Refining a minibinder against an Ogr/Delta-type zinc finger protein

The binder covers a surface with two distinct parts: helices rich in arginine and lysine, and a neighbouring stretch, largely loops, that offers aromatic rings, prolines and exposed backbone. This surface belongs to a zinc finger Ogr/Delta-type domain-containing protein from Leptolyngbya sp. 'hensonii'.

Target sequence: MCPYCGAVAIVDDGNKVYQTTAHGPMWICANYPDCDAYVGAHPDGKPLGTLANAELRRLRQQVHKAFNPIWKDGALSRGEAYGWLAAAMGLNRQTAHIGQFDVEQCKQALEICQEKNANP

The binder has 87 residues in three helices, the second of which runs across the middle of the site.

Starting binder sequence: NKIEEFLREFEEFKKEILEMVKNGEDPSEELYYLHMKFDEMMRFLDEEGKILESKGLRRELRELRRVREEIISKMPRLFREILRASS

Predicted structure:
Amino acid sequence: MCPYCGAVAIVDDGNKVYQTTAHGPMWICANYPDCDAYVGAHPDGKPLGTLANAELRRLRQQVHKAFNPIWKDGALSRGEAYGWLAAAMGLNRQTAHIGQFDVEQCKQALEICQEKNANP
Amino acid sequence: NKIEEFLREFEEFKKEILEMVKNGEDPSEELYYLHMKFDEMMRFLDEEGKILESKGLRRELRELRRVREEIISKMPRLFREILRASS
């Protein structure tokens, strides 16, 4: 269910968000666009993460921007970097999925990644 | 340029996702990231379209809309390829 307004989340073909019927499945709050929460889906309809409004989507983008250099420019593989981030946040590797992070987890992850980039 | 960077990264992650699917691995995080970059690009194109429209730059607006449709088409193609790789 939508964590912002309590409405159901529905599977849509992306028309509400992108004005196209060709995108493929995604999960959108039934109150979109008044509630602007959505998340992508697998082709079979499983959500890729939790519903996110514009604020949370922006924070998740910021986390990826800070996180990516750790494996793109560093000694860690992408998988190792996720393992490192999970440990630093006190999370299991399985739950260190940025698409699952809430606002507070994004802020925590962002600080951790920024500190790592400053002290490689 | 942002469009070229997106296209490069899209192809890179598409290859990784398809390989993961073929190997029975869960591509959720990688596909999440790719869709996030797609969403970011769509918002960028929509904002650029507003600027071009406000300036009356009709040829540029038509070209931007063509690029937008090309980028949108990548998602259903990716989904079809994922389904094919998982069967």
């Amino acid at each position: 269910m939508c964590p912002y307004c309590g409405a159901v989340a529905i599977v849509d073909d992306g028309n509400k968000v992108y004005q196209t019927t060709a995108h493929g499945p995604m999960w959108i709050c039934a109150n979109y666009p008044d509630c602007d929460a959505y998340v992508g889906a697998h082709p079979d309809g499983k959500p890729l993460g939790t519903l996110a409004n514009a604020e949370l989507r922006r924070l998740r983008q910021q986390v990826h921007k800070a996180f990516n250099p750790i494996w793109k420019d560093g000694a860690l593989s992408r998988g190792e970097a996720y393992g490192w981030l999970a440990a630093a946040m006190g999370l299991n590797r399985q739950t260190a999925h940025i698409g699952q992070f809430d606002v507070e987890q994004c802020k925590q992850a962002l600080e951790i990644c920024q500190e790592k980039n400053a002290n490689p | 340029n942002k469009i070229e960077e997106f296209l490069r990264e899209f192809e890179e992650f598409k290859k990784e996702i398809l390989e993961m699917v073929k190997n029975g691995e869960d591509p959720s995080e990688e596909l999440y990231y790719l869709h996030m970059k797609f969403d970011e690009m769509m918002r960028f194109l929509d904002e650029e379209g507003k600027i071009l429209e406000s300036k009356g730059l009709r040829r540029e607006l038509r070209e931007l809309r063509r690029v937008r449709e090309e980028i949108i088409s990548k998602m259903p193609r990716l989904f079809r390829e994922i389904l094919r790789a998982s069967s």

All structures and outcomes here are computed rather than measured, and real binding may differ. Each variant changes the baseline, meaning the best binder design so far, and is compared with it.

Variant 1. The change p.Met20Phe, in helix 1, is superior by the score. Met20 has no lasting contact with the target, whereas Phe20 rests against target Trp71 and Arg78. A flat, rigid ring suits both an indole and a guanidinium group, which probably explains the gain. Nearby salt bridges rearrange: binder Glu12 and Glu16 replace Glu9 at target Lys72, and binder Glu25 takes over at target Arg78. Phe20 enters the baseline.

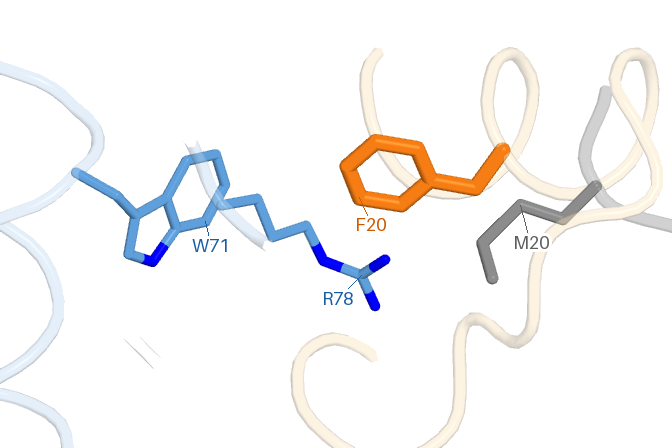
The p.Met20Phe site, with the old side chain in gray, the new one in orange, and target Trp71 and Arg78 in blue. The close-ups each come from a single predicted structure, whose polar contacts are dashed; the description keeps to bonds found in a majority of the models.

Variant 2. In helix 3, p.Pro76Met leaves the score about level. Pro76 lies against Ala22 and His23 in a target loop, while methionine touches only Ala22. The longer side chain finds no additional partner, suggesting that extra reach has little use here. Proline stays.

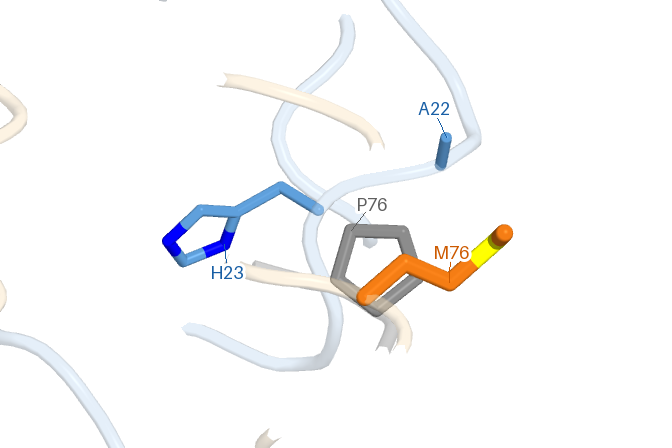
The change p.Pro76Met beside target Ala22 and His23.

Variant 3. With p.Glu40Arg in helix 2, the design is inferior by the score. Glu40 forms a salt bridge with target Lys65; arginine gives this up and leans on target Gln61. Reversing the charge near a lysine is the likely cost, and the change is dropped.

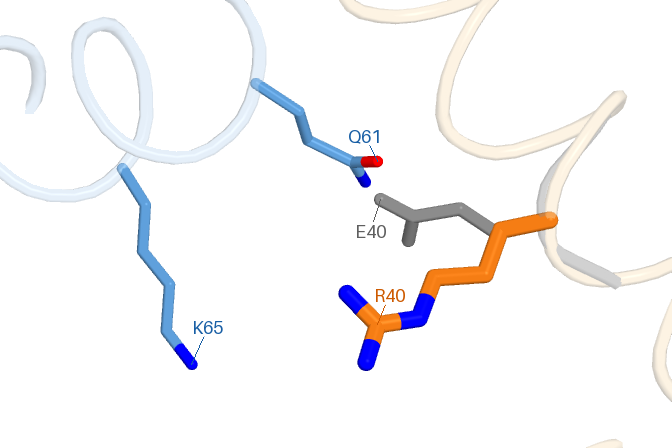
The change p.Glu40Arg with target Gln61 and Lys65.

Variant 4. Back in helix 1, p.Phe20Ser proves inferior by the score. The small, polar serine loses the ring's contacts with target Trp71 and Arg78. Binder Phe13 returns to target Trp71 and binder Glu9 to target Lys72, much as in the starting design. This supports the idea that the ring's packing matters, and Phe20 is retained.

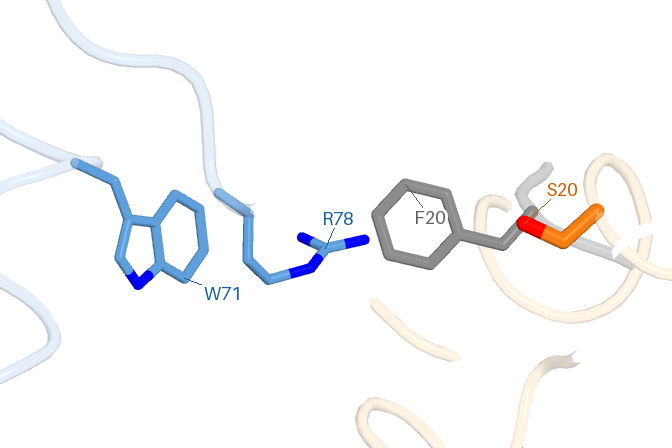
The change p.Phe20Ser near target Trp71 and Arg78.

Variant 5. Together, p.Glu30Trp and p.Tyr33Arg in helix 2 are far inferior by the score. Glu30 touches target Trp71 and pairs with target Arg78, whereas Trp30 lies against that arginine without balancing its charge. Tyr33 contacts target Gln61 and His64; Arg33 keeps only His64 and sits close to target Lys72 and Arg78. Removing an acid while adding a base probably suits this positive patch poorly, though the two effects cannot be separated. Neither change is kept.

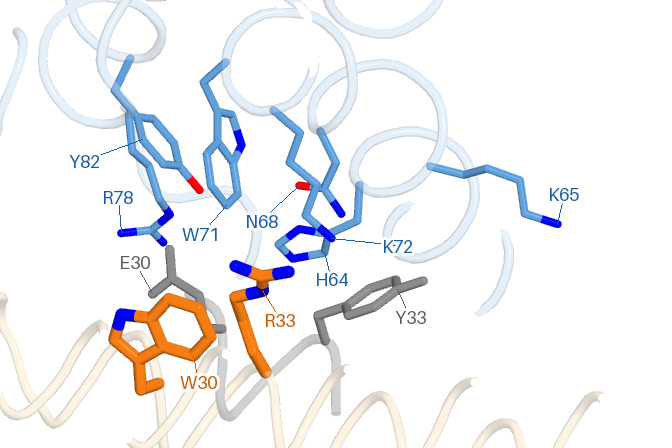
The changes p.Glu30Trp and p.Tyr33Arg among target His64, Trp71, Lys72 and Arg78.

Variant 6. Pairing p.Glu16Ala in helix 1 with p.Ser28Lys in helix 2 makes no appreciable difference to the score. Ala16 loses the salt bridge to target Lys72, and position 28 trades a hydrogen bond to target His42 for contact with target His97. Either the lost interactions matter little or the changes offset each other. The baseline stands.

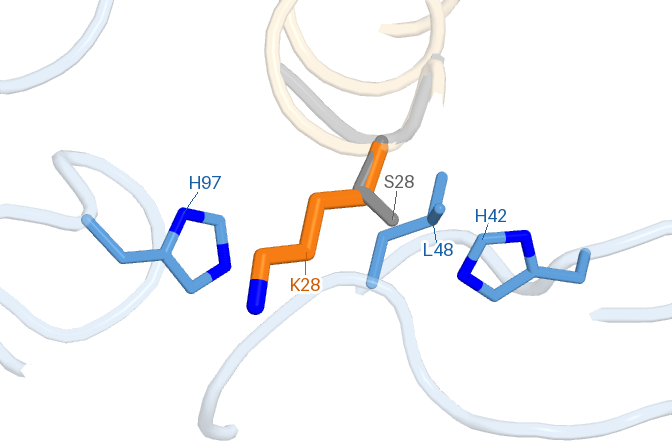
The change p.Ser28Lys with target His42, Leu48 and His97.

Variant 7. The combination of p.Phe20Met and p.Met36Glu scores on a par with the baseline. Met20 gives up the packing against target Trp71 and Arg78. In helix 2, Met36 touches target Arg57 and Gln61, while Glu36 touches target Gln61 and hydrogen-bonds to target His64. Since methionine alone is the poorer choice at position 20, Glu36 plausibly makes up the difference. Neither change is carried forward.

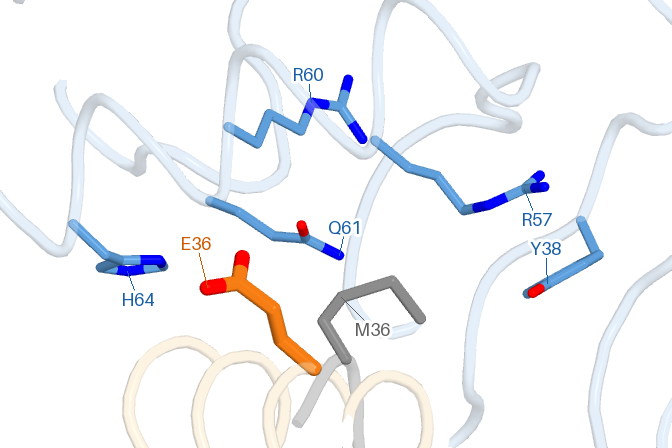
The change p.Met36Glu facing target Arg57, Gln61 and His64.

Variant 8. In the middle of helix 2, p.Tyr32Asp with p.Met36Leu is superior by the score. Tyr32 spreads over target Val39, Leu48, Arg60, His64 and Gly99, with a hydrogen bond to Arg60. The much smaller Asp32 still touches Leu48 and hydrogen-bonds to His64. Leu36 keeps methionine's contacts with target Arg57 and Gln61 and adds Arg60. Binder Asp39 gains a salt bridge to target Arg57, while binder Glu40 loses its bridge to target Lys65. A short acid and a compact hydrophobic residue may fit this basic helix better, but the credit belongs to the pair. Both join the baseline.

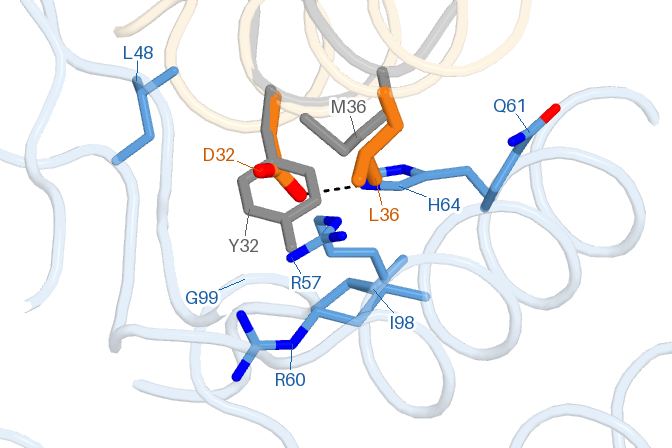
The changes p.Tyr32Asp and p.Met36Leu with target Leu48, Arg57, Arg60, Gln61 and His64.

Variant 9. A design carrying p.Leu36Trp and p.Pro76Leu is far inferior by the score. Trp36 loses leucine's contact with target Arg60 and extends to target Tyr38 and Val39, and the salt bridge from binder Asp39 to target Arg57 disappears. Position 76 shifts from target His23 to Ala22. The bulky indole may disturb the centre of the interface, although Leu76 could also contribute. Both are discarded.

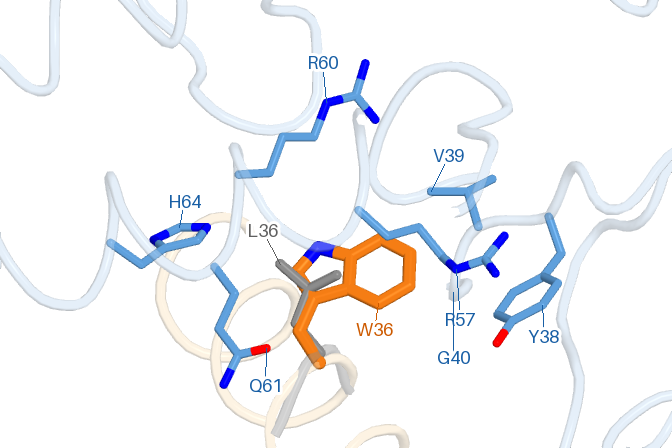
The change p.Leu36Trp among target Tyr38, Val39, Arg57, Arg60 and Gln61.

Variant 10. On its own, p.Pro76Ala is roughly equivalent by the score. Proline sits against target His23, while alanine only grazes target Ala22 and His23. Some distant contacts also lapse, including that of binder Phe20 with target Trp71, without evident cost. The proline ring seems to contribute little, but the baseline is unchanged.

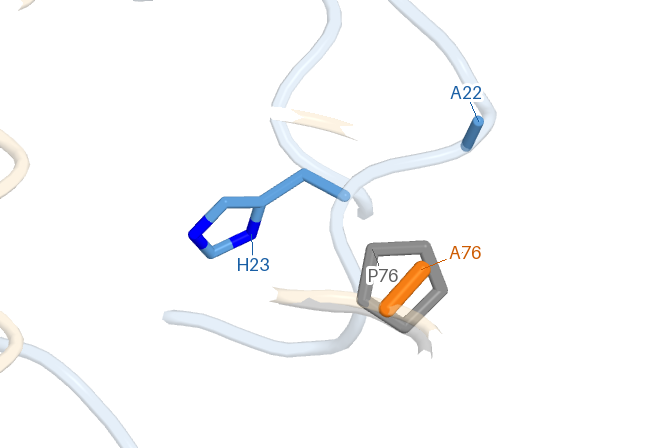
The change p.Pro76Ala next to target Ala22 and His23.

Variant 11. Combining p.Phe13Glu in helix 1 with p.Glu29Gln in helix 2 gives a design superior by the score. Phe13 lies against target Asn68 and Lys72; Glu13 instead forms a salt bridge with that lysine, replacing binder Glu12. Like Glu29, Gln29 touches target Tyr82 and bonds to the backbone of target Ile98, but it exchanges target His97 for a hydrogen bond to the backbone of target Ala96. An amide can donate as well as accept hydrogen bonds, which should suit exposed backbone. Either change could account for the gain, and both are adopted.

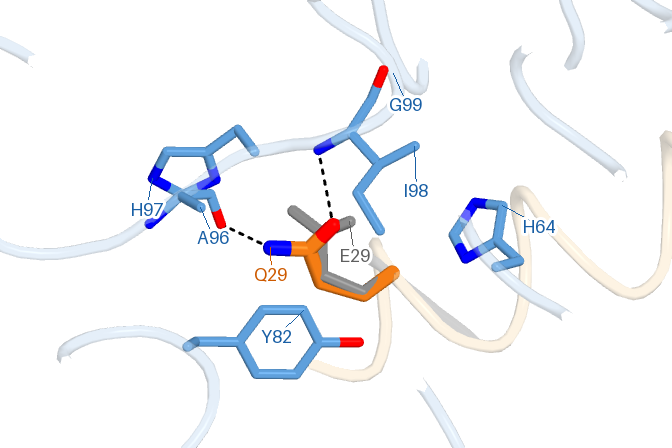
The change p.Glu29Gln with target Tyr82, Ala96, His97 and Ile98.

Variant 12. The single change p.Gln29Arg comes out inferior by the score. Arginine keeps the contacts with target Tyr82 and Ala96 and adds target His97, but loses the hydrogen bond to the backbone of target Ile98. Its side chain cannot accept a hydrogen bond and brings positive charge to an already basic surface, either of which may explain the decline. Gln29 remains.

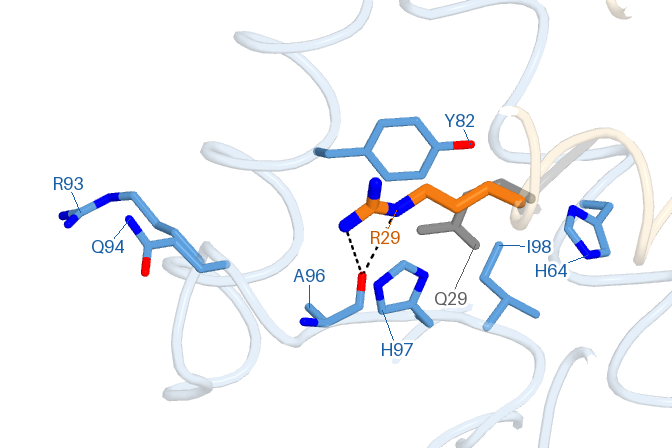
The change p.Gln29Arg beside target Tyr82, Ala96, His97 and Ile98.

Variant 13. Shortening an acid with p.Glu40Asp has little effect on the score. In this baseline Glu40 touches and hydrogen-bonds to target Gln61, which aspartate scarcely reaches. That bond appears to be worth little, perhaps because water can replace it. Glu40 is left in place.

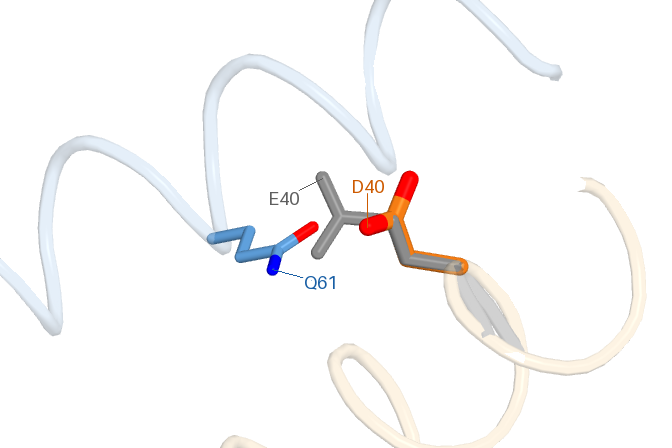
The change p.Glu40Asp near target Gln61.

Variant 14. With p.Asp26Ser and p.Pro76Ala, the score holds about steady. Position 26, in the loop before helix 2, bonds to target Arg78 through its backbone, so serine can do the same job as aspartate. Ala76 again loosens proline's contact with target Ala22 and His23. Binder Ser28 also loses its bond to target His42, with no apparent penalty. Neither change is taken up.

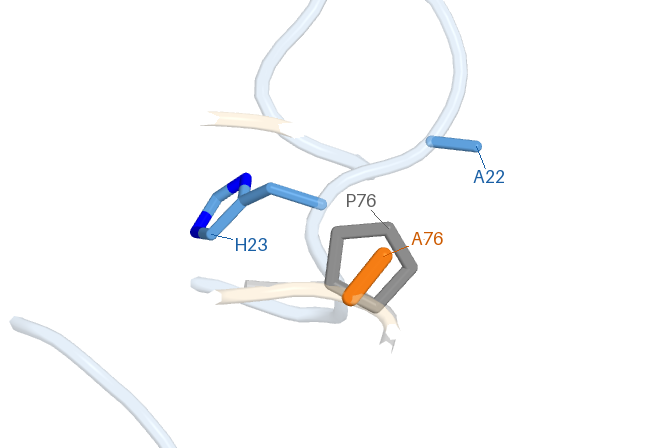
The change p.Pro76Ala alongside target Ala22 and His23.

Variant 15. In helix 2, p.Leu31Ile is inferior by the score. Both isomers touch target Leu48, so the direct contact does not explain the result. Elsewhere, binder Glu16 leaves target Trp71 and binder Tyr33 leaves target Lys65. Isoleucine branches closer to the backbone and is less comfortable in a helix, which might alter how the binder sits. Leu31 stays.

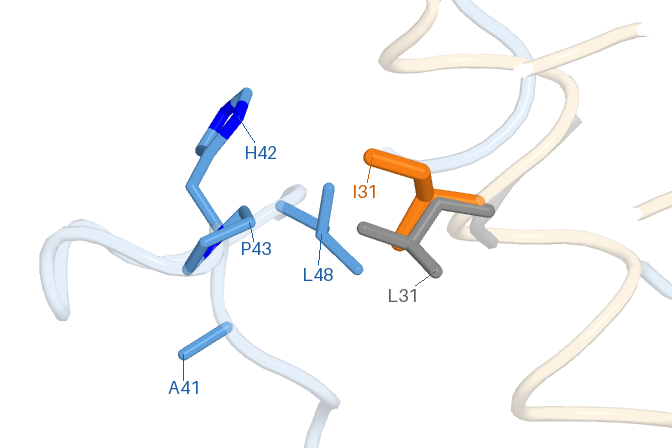
The change p.Leu31Ile with target Ala41, His42, Pro43 and Leu48.

Variant 16. The change p.Glu40Ile is comparable to the baseline by the score. Isoleucine keeps the contact with target Gln61 but cannot form the hydrogen bond. Position 40 thus accepts either acid or a neutral side chain, suggesting that arginine's earlier problem lies more in its positive charge than in the loss of glutamate. The baseline keeps Glu40.

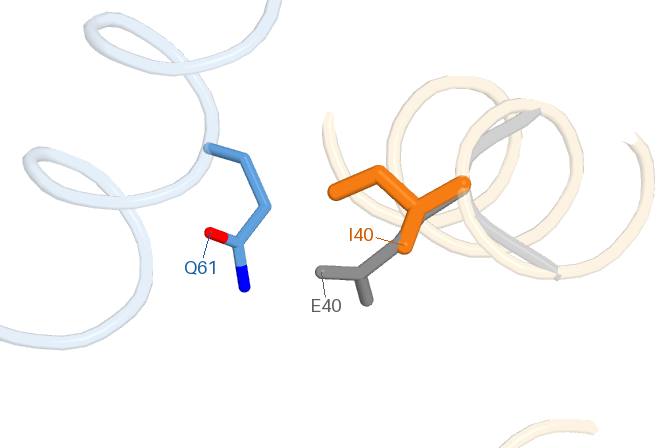
The change p.Glu40Ile beside target Gln61.

Variant 17. Introducing p.Gln29Ile and p.Leu31Tyr makes the design far inferior by the score. Ile29 rests on target Tyr82 and His97 but cannot reproduce glutamine's bonds to the target backbone. Tyr31 keeps leucine's contact with target Leu48 and also reaches target His42. Unsatisfied backbone groups, crowding by the larger ring, or both could be responsible. The pair is set aside.

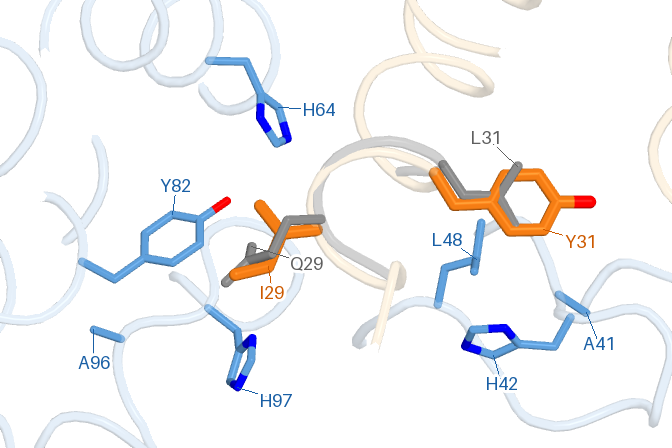
The changes p.Gln29Ile and p.Leu31Tyr among target His42, Leu48, Tyr82, Ala96 and His97.

Variant 18. By the score, p.Leu36Arg together with p.Ile72Ala is inferior. Of leucine's partners, target Arg57, Arg60 and Gln61, Arg36 retains only Gln61, as might be expected if like charges keep apart. In helix 3, Ala72 hardly reaches target Thr20, which isoleucine covers. Both sites lose packing, so the cost cannot be assigned to one, and neither change is kept.

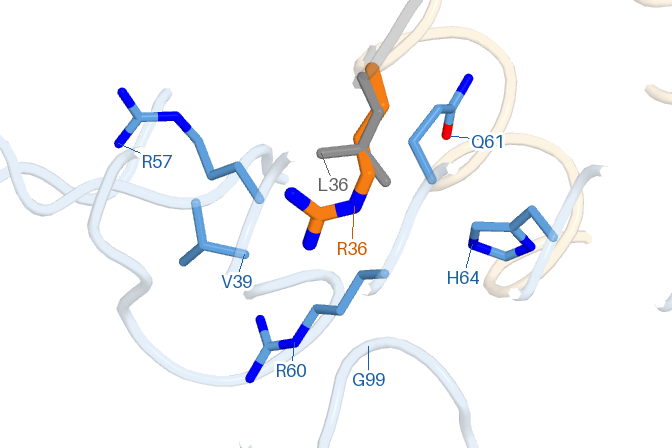
The change p.Leu36Arg facing target Arg57, Arg60 and Gln61.

Variant 19. Further along helix 2, p.Glu47Asp leaves the score essentially unchanged. Neither side chain makes a persistent contact with the target and the charge is the same, so the interface probably feels little difference. Glu47 is retained.

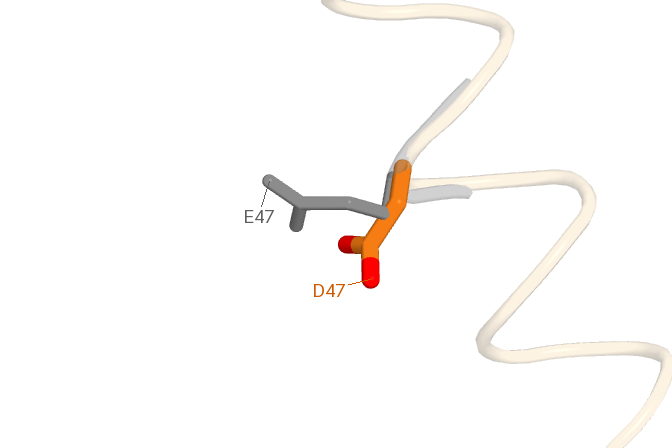
The change p.Glu47Asp, with no target residue close enough to be drawn.

The best design overall is variant 11, which carries p.Phe13Glu, p.Met20Phe, p.Glu29Gln, p.Tyr32Asp and p.Met36Leu. It is far superior to the starting design by the score, and its interface is predicted with confidence.

Final binder sequence: NKIEEFLREFEEEKKEILEFVKNGEDPSQELDYLHLKFDEMMRFLDEEGKILESKGLRRELRELRRVREEIISKMPRLFREILRASS

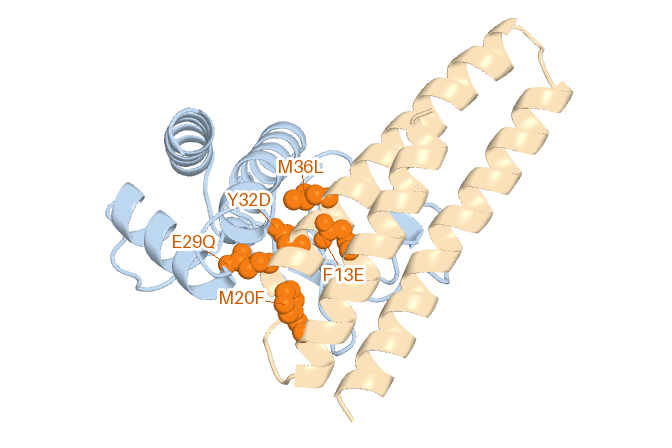
The whole final complex, with the target in pale blue, the binder in pale orange and the side chains that differ from the start as orange spheres.

Against this target, the predictions favor a binder that meets the basic helices with acids and well-fitted hydrophobic groups. The clearest single gain is an aromatic ring at binder position 20, against target Trp71 and Arg78. Around it, binder Glu13 and Glu16 pair with target Lys72, and binder Glu25 and Glu30 with target Arg78.

Helix 2 carries the centre of the modelled interface. It does best with glutamine at 29 to bond to the target backbone, leucine at 31 against target Leu48, and the pairing of a short acid at 32 with leucine at 36 along target Arg57 to His64. Binder Tyr33 lies on the same target helix, and binder Asp39 links target Tyr18, Tyr38 and Arg57. Hydrophobic binder residues, including Phe38, Ile72 and Phe79, cover the loop-rich side, though their individual contributions are untested.

Binder positions 26, 47 and 76 tolerate modest substitutions, and position 40 accepts acidic or neutral ones. The predictions disfavor arginine at 29 or 40, serine at 20 and isoleucine at 31. On the evidence of paired changes only, they also warn against arginine at 33 or 36, isoleucine at 29, alanine at 72, and large aromatic rings at 30, 31 or 36.